# Mutating a minibinder against MraZ

The starting design was an 82-residue minibinder modelled against the transcriptional regulator MraZ from Bacteroidota.

Target sequence: MIRFSAKHSALIDDKGRVVLPSSLKKAMGELADLPLVIEKDIYKPCLNIFPEKYWNQRLELIERQLNQFDEEDDDLLADIYENYTTVTMAPNGRINIPADFMEYAGISREVVFIGKGKSIRMWDEAQYNTAREGRKPLREMFRERLGNNPENSEG

Starting design: SEEEEIREGVLELARRIVSSPPDEDTEVEYTLSSGGTIEATFIAEDRSVQVFHDNVDMSITKVRDILKNYLVEKGVVDPNAQ

In silico complex, binder last:
Amino acid sequence: MIRFSAKHSALIDDKGRVVLPSSLKKAMGELADLPLVIEKDIYKPCLNIFPEKYWNQRLELIERQLNQFDEEDDDLLADIYENYTTVTMAPNGRINIPADFMEYAGISREVVFIGKGKSIRMWDEAQYNTAREGRKPLREMFRERLGNNPENSEG
Amino acid sequence: SEEEEIREGVLELARRIVSSPPDEDTEVEYTLSSGGTIEATFIAEDRSVQVFHDNVDMSITKVRDILKNYLVEKGVVDPNAQ
């Protein structure tokens, strides 16, 4: 099972062409030769990149929770499909980020790739740095989100 | 100095690229004494270079400029490539 990790600063050109850091490409193994999905993140001004296999698994789980006979769920499903696109990575790791995805994420030149388990998050570097300045220290977040959960409070 | 170490690491990556076949893509990496990493990929198709780093106290743009300037001077990278 692939788990993407770590941070890399990189550059994207004005046509949306960027090369994926080699360590992240290598972590994909055989999945690197198969399509990738680029998704607009629903919470933050950034992009998520998935091997298509992992994306399809995630999408299947979401679809099973939606009622196609409910108009709001049907609208949500349509929005989900509009919110991502499929790209192919060249052997050298180059991918093309569509212009509307770059605009959504506010990406100009300097970018950051963040490995995040089954996906890679891609940010404009300035926005990434601004977002991090507003985050609580890691120790405090662990305590708040995991330390107060009775199932995680074993001594 | 740390800046001097970073510059020397970037130039070492450049020398490895110069020593590689010009018609093939090349991936190189360097680890600083701090544990920070610098990576570069030469893309033969358009004679360009892409850089990456983590935990390096120098902007990615400056790292790329140092590397690109050297490679352009050696005739490996297209000066107009981004």

Every structure and binding outcome described here was computed, not measured. Target residues are always identified as such; all others belong to the binder.

The binder's third strand lay alongside a target strand, with a backbone hydrogen bond joining H53 to target S9. Nearby, F52 rested against target A10, V19, L20 and P21, while I60 on the second helix covered target S9, A10, L11 and E110. Polar contacts included hydrogen bonds from E39 to target S22 and salt bridges from E27 to target K25 and from D46 to target R94.

## F to K at position 52

This variant ranked about level with the start, which remained the working design. Lysine still touched target A10, V19 and P21, although contact with target L20 and the E27 salt bridge disappeared. Its long hydrocarbon stem may have stood in for much of the ring.

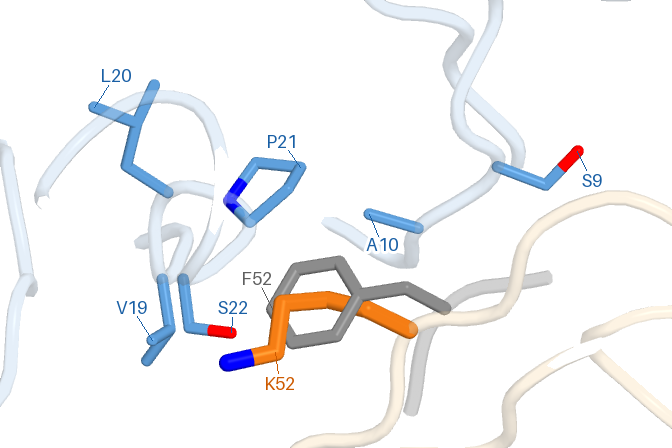
F to K at position 52, with the old side chain gray, the new one orange, and target residues including A10, V19 and P21 blue. Only one of the repeated predictions is pictured each time, with dashes for its possible hydrogen bonds; only those that persist from model to model count as bonds in the text.

## V to M at position 51 and Q to N at position 82

The pair was predicted to bind worse. On the third strand, methionine only grazed the target, as valine had, and the shorter amide at the chain's end still met target D13. These small contact changes do not explain the decline.

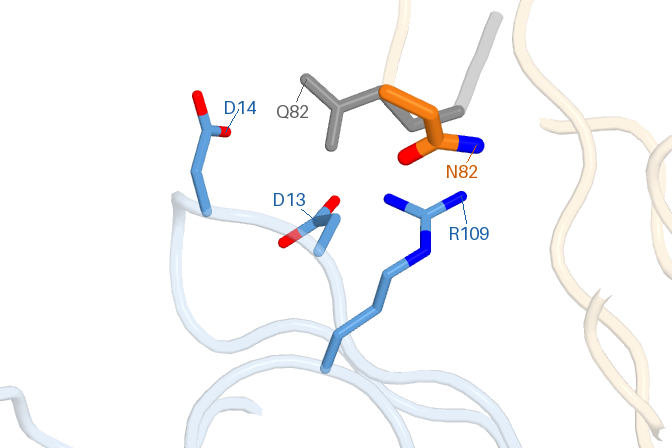
Q to N at position 82, beside target D13, D14 and R109.

## E to L at position 27 and I to K at position 43

These mutations ranked lower, and the binder could not be placed reliably. Leucine removed the first-strand charge that had paired with target K25. On the second strand, I43 had leaned against target N92 and R94, where a lysine might be repelled by the arginine. Either change could have been responsible.

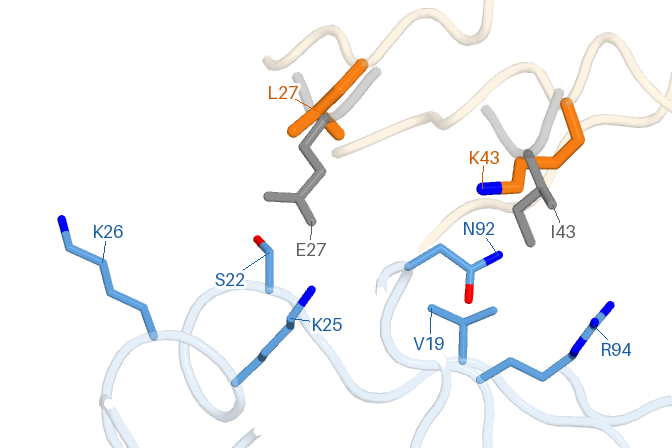
E to L at position 27 and I to K at position 43, with target K25, N92 and R94.

## E to D at position 27 and I to W at position 60

By the score, this variant was far inferior, and its binding arrangement was uncertain. Aspartate kept the negative charge but had less reach toward target K25. Tryptophan may have been too bulky for the space I60 occupied against the target strand, though the effects were not separated.

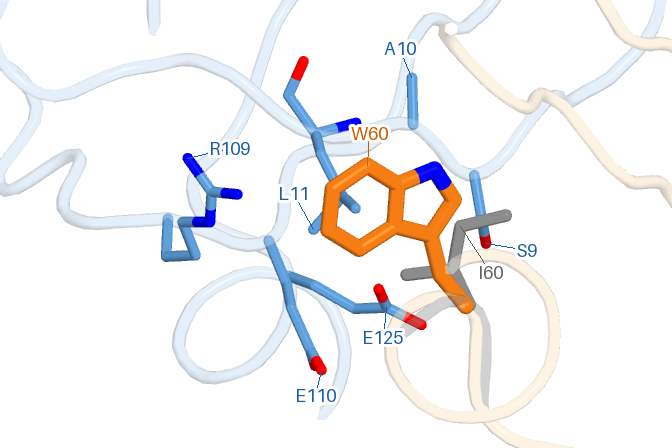
I to W at position 60, overlaid on the earlier pose, near target S9, A10, L11 and E110.

## E to L at position 27 and E to F at position 39

The model judged this combination far less likely to bind and gave it no dependable placement. Both mutations replaced a carboxylate with a hydrophobic group, which could supply neither the salt bridge to target K25 nor the hydrogen bonds to target S22.

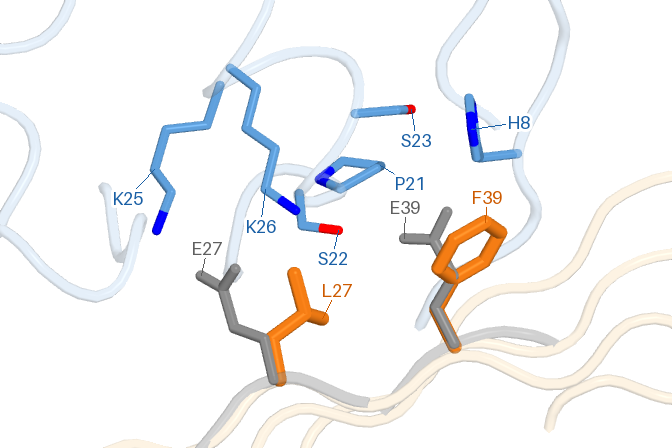
E to L at position 27 and E to F at position 39, overlaid on the earlier pose, near target S22 and K25.

## E to F at position 27

This single mutation ranked lower than the working design. With no trustworthy arrangement to inspect, the cause could have been either the missing charge opposite target K25 or a large hydrophobic ring in polar surroundings.

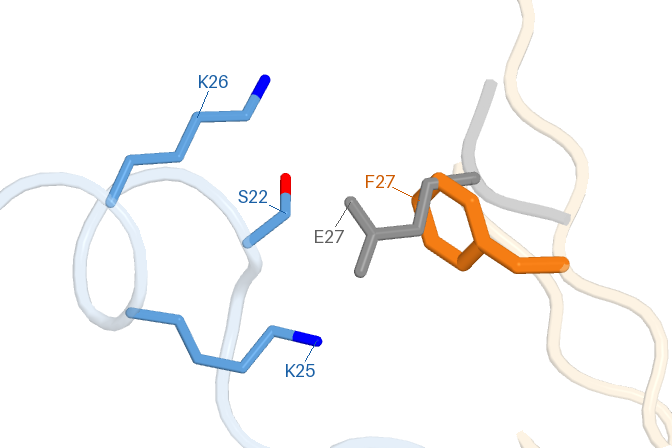
E to F at position 27, with target S22, K25 and K26.

## D to E at position 25 and V to I at position 51

Predicted binding worsened, and the binder's placement became uncertain. D25, in a loop, had hydrogen-bonded to target N92, while V51 had skimmed target S9, A10 and L11. Each side chain grew by just one carbon, which suggests that fit mattered at one or both sites.

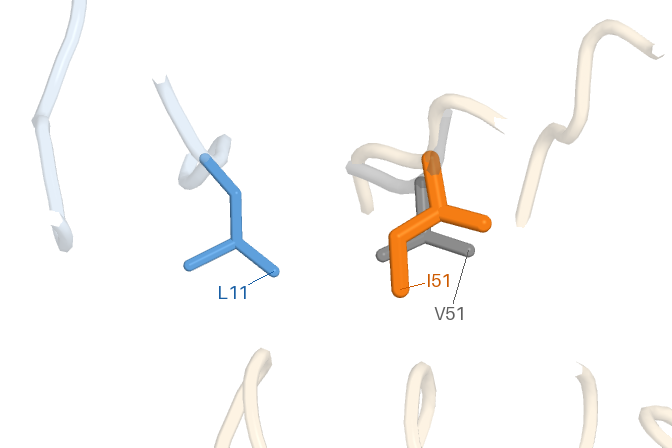
V to I at position 51, next to target L11.

## F to Q at position 52

Glutamine was far superior by the score, and this variant became the working design. It gave up the ring's contacts with target A10 and L20, stayed against target V19 and P21, and added a hydrogen bond to the backbone of target V19. A slim, neutral amide plausibly suited a surface where hydrophobic side chains lie beside exposed backbone groups.

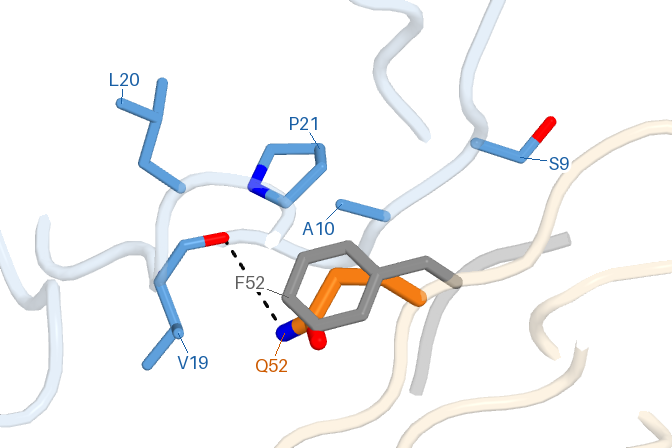
F to Q at position 52, among target A10, V19, L20 and P21.

## D to P at position 46 and T to V at position 61

Against the new working design, this pair ranked lower. D46 had been forming salt bridges from its loop to target R17 and R94, whereas proline made no lasting contact. On the second helix, valine touched target R109 and E110 but lacked the hydroxyl for threonine's hydrogen bond to the latter. New packing elsewhere apparently did not compensate.

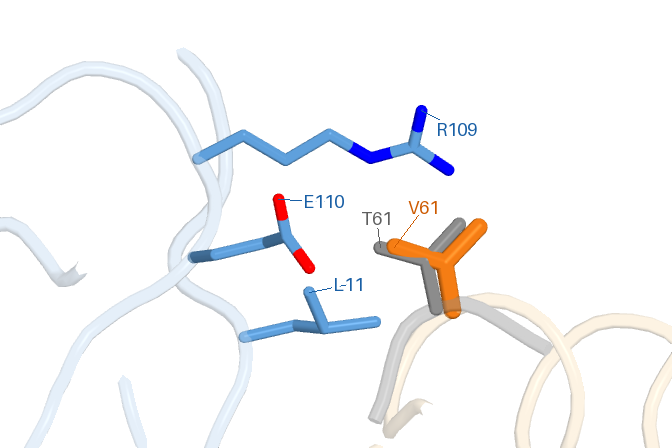
T to V at position 61, with target L11, R109 and E110.

## I to L at position 43 and Q to A at position 52

The variant was predicted to bind worse. Position 43 shifted from target R94 to target R17, and D46 lost its salt bridge to the former. Alanine reached only target A10, giving up glutamine's hydrogen bond and its packing against target V19 and P21. Both losses may have contributed.

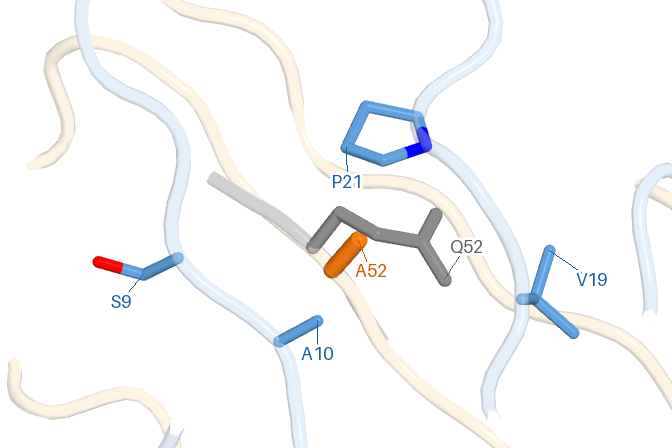
Q to A at position 52, near target A10, V19 and P21.

## E to Y at position 39 and D to N at position 46

Together, these mutations ranked far lower. Tyrosine touched target S22 without glutamate's hydrogen bonds, and neutral asparagine merely brushed target R17 in place of the former salt bridges. E29 and E45 gained bridges to target K26 and R94, respectively, so the placement of charged contacts probably mattered as well as their presence.

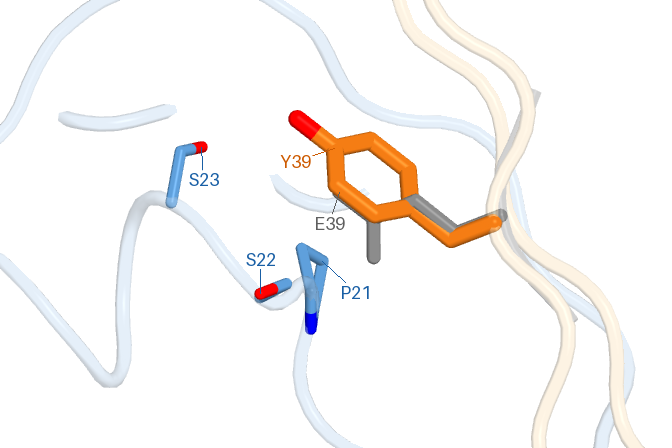
E to Y at position 39, beside target P21, S22 and S23.

## Q to Y at position 52

Tyrosine made binding far less likely, by the model. It spread across target A10 and target V19 through S22, exchanging the hydrogen bond to the target backbone at V19 for one at target S22. Meanwhile, H53 stopped packing against target S9. The ring may have gained its broader contact at the expense of the fit between strands.

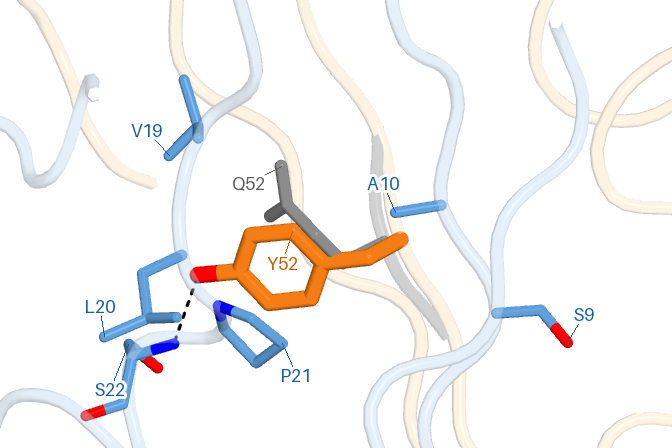
Q to Y at position 52, with target A10, V19, L20, P21 and S22.

## E to R at position 39 and Q to M at position 50

This variant was far inferior by the score. Arginine reversed the charge at position 39 and lost the hydrogen bonds to target S22. Methionine extended the contact with target V19 to target R17 and V18, and V51 gained a backbone hydrogen bond with target L11. However, I43 and D46 both let go of target R94, and the losses seem to have outweighed the gains.

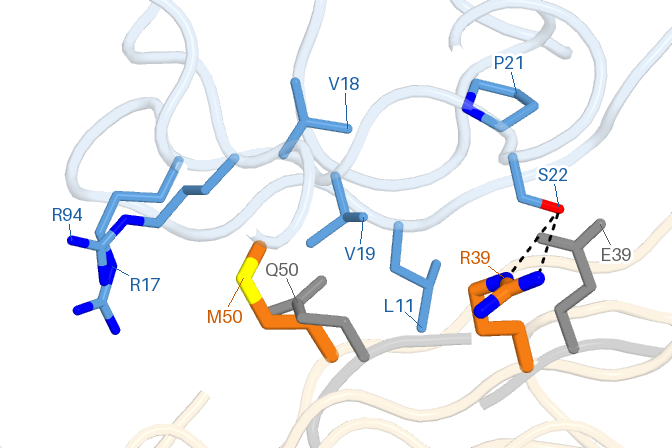
E to R at position 39 and Q to M at position 50, with target R17, V18, V19 and S22.

## E to G at position 39 and I to V at position 60

Shortening both side chains lowered the ranking. Glycine lost the hold on target S22, while valine stayed against target S9, A10 and L11 but fell short of target E110. Contacts with target R94 and the Q52 hydrogen bond also vanished, leaving several possible causes.

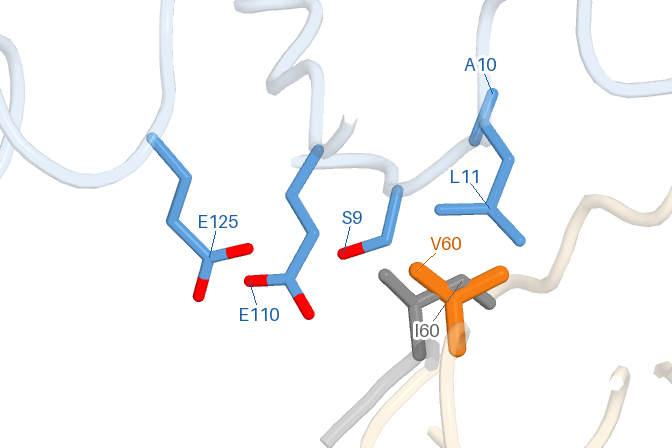
I to V at position 60, near target S9, A10, L11 and E110.

## E to N at position 27 and D to E at position 54

This pair was predicted to bind better, and both mutations entered the working design. E27 had by then been only grazing target K25, P91 and N92, and asparagine made no persistent contact. On the third strand, E54 lay against target H8 as aspartate had.

Elsewhere, T41 gained packing against target V19, and V51 against target L11, so a subtle reseating may explain the improvement, with neither mutation individually credited. Q52 lost its hydrogen bond to the target backbone, suggesting that this bond was not essential.

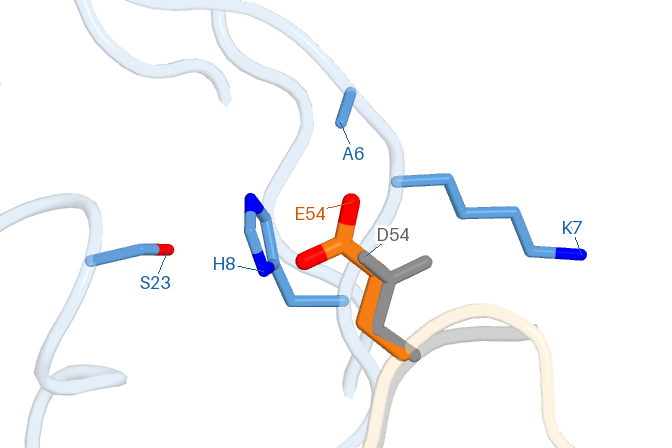
D to E at position 54, with target A6, K7, H8 and S23.

## V to Y at position 51

The tyrosine variant ranked lower than the updated working design. Valine had nestled against target L11, but the larger ring only skimmed target A10 and L11. A compact side chain appeared to fit better, even though the variant gained a salt bridge from E29 to target K26.

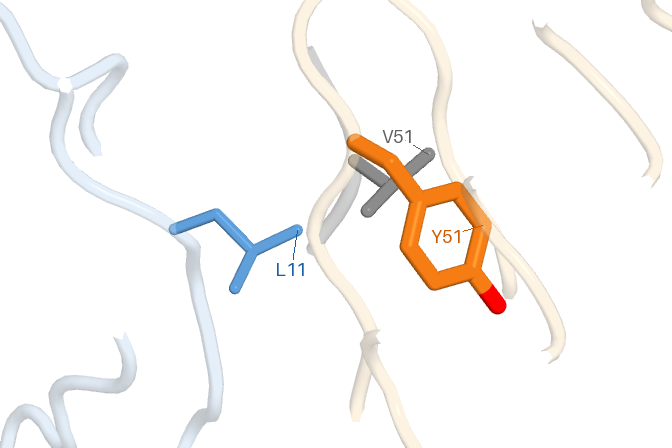
V to Y at position 51, next to target L11.

## E to F at position 39

Made alone, this mutation was inferior by the score. Phenylalanine still touched target S22 but could not hydrogen-bond to it, and V51 and E54 lost their packing against target L11 and H8. The result supports the inference that losing E39 contributed to the earlier declines involving this position.

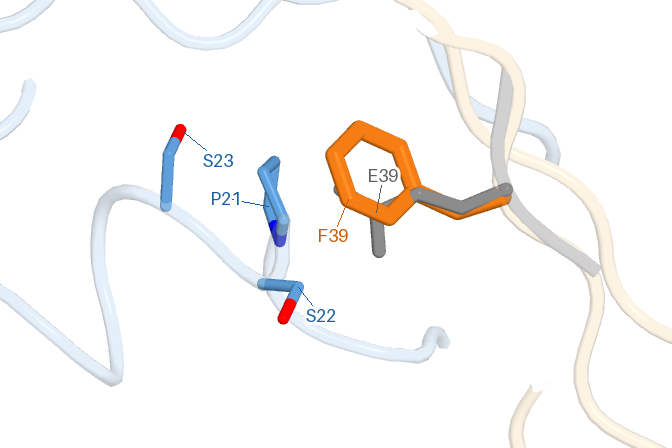
E to F at position 39, beside target P21, S22 and S23.

## H to S at position 53 and R to H at position 64

By the model, this variant was more likely to bind, and it became the working design. Serine preserved the backbone hydrogen bond with target S9, which requires no particular side chain. On the second helix, histidine kept arginine's contact with target L11 while removing a full positive charge near target R109. Reduced repulsion is a plausible explanation, although neither mutation was tested alone. The gain came despite a lost hydrogen bond from Q82 to target D14.

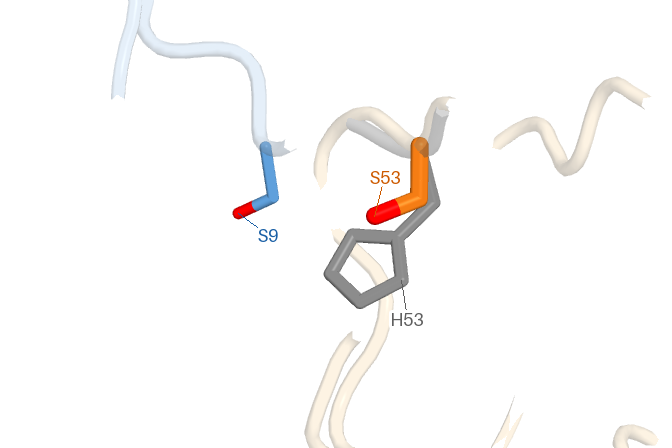
H to S at position 53, with target S9.

## Q to F at position 52

Restoring the original phenylalanine worsened predicted binding. The ring again reached target A10 and L20 in addition to target V19 and P21, but T41 and V51 lost their packing against the target. As with tyrosine, extra local contact seemed to compromise the neighbouring fit.

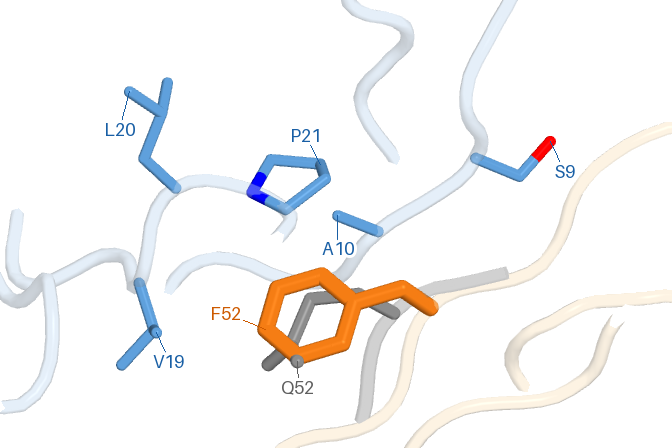
Q to F at position 52, among target A10, V19, L20 and P21.

## The final design

The best design ranked far higher than the start and had a confidently predicted interface. It carried E to N at position 27, F to Q at position 52, H to S at position 53, D to E at position 54 and R to H at position 64.

Final sequence: SEEEEIREGVLELARRIVSSPPDEDTNVEYTLSSGGTIEATFIAEDRSVQVQSENVDMSITKVHDILKNYLVEKGVVDPNAQ

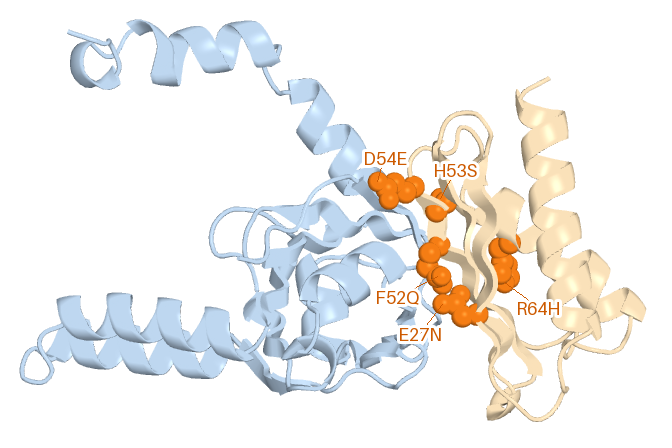
The final complex, with the target pale blue, the binder pale orange and side chains that differ from the start as orange spheres.

## What MraZ wants from a binder

The predictions favor a strand paired with target S9 through the backbone of position 53, supported by moderately sized hydrophobic side chains, V51 and I60, against target L11. The clearest preference is for glutamine at position 52, over target V19 and P21, where aromatic rings touched more residues but ranked lower.

Around this core, they favor glutamate at position 39 to hydrogen-bond with target S22. Evidence from paired mutations also supports keeping D46 near target R17 and R94, I43 against target R94, and the T61 hydroxyl by target E110. With the same caution, they favor N27 together with E54, and S53 together with a largely neutral H64 near target R109.

The predictions argue against aromatic residues at positions 27, 39, 51 and 52, probably against great bulk at position 60, and against trading well-placed polar contacts for additional packing.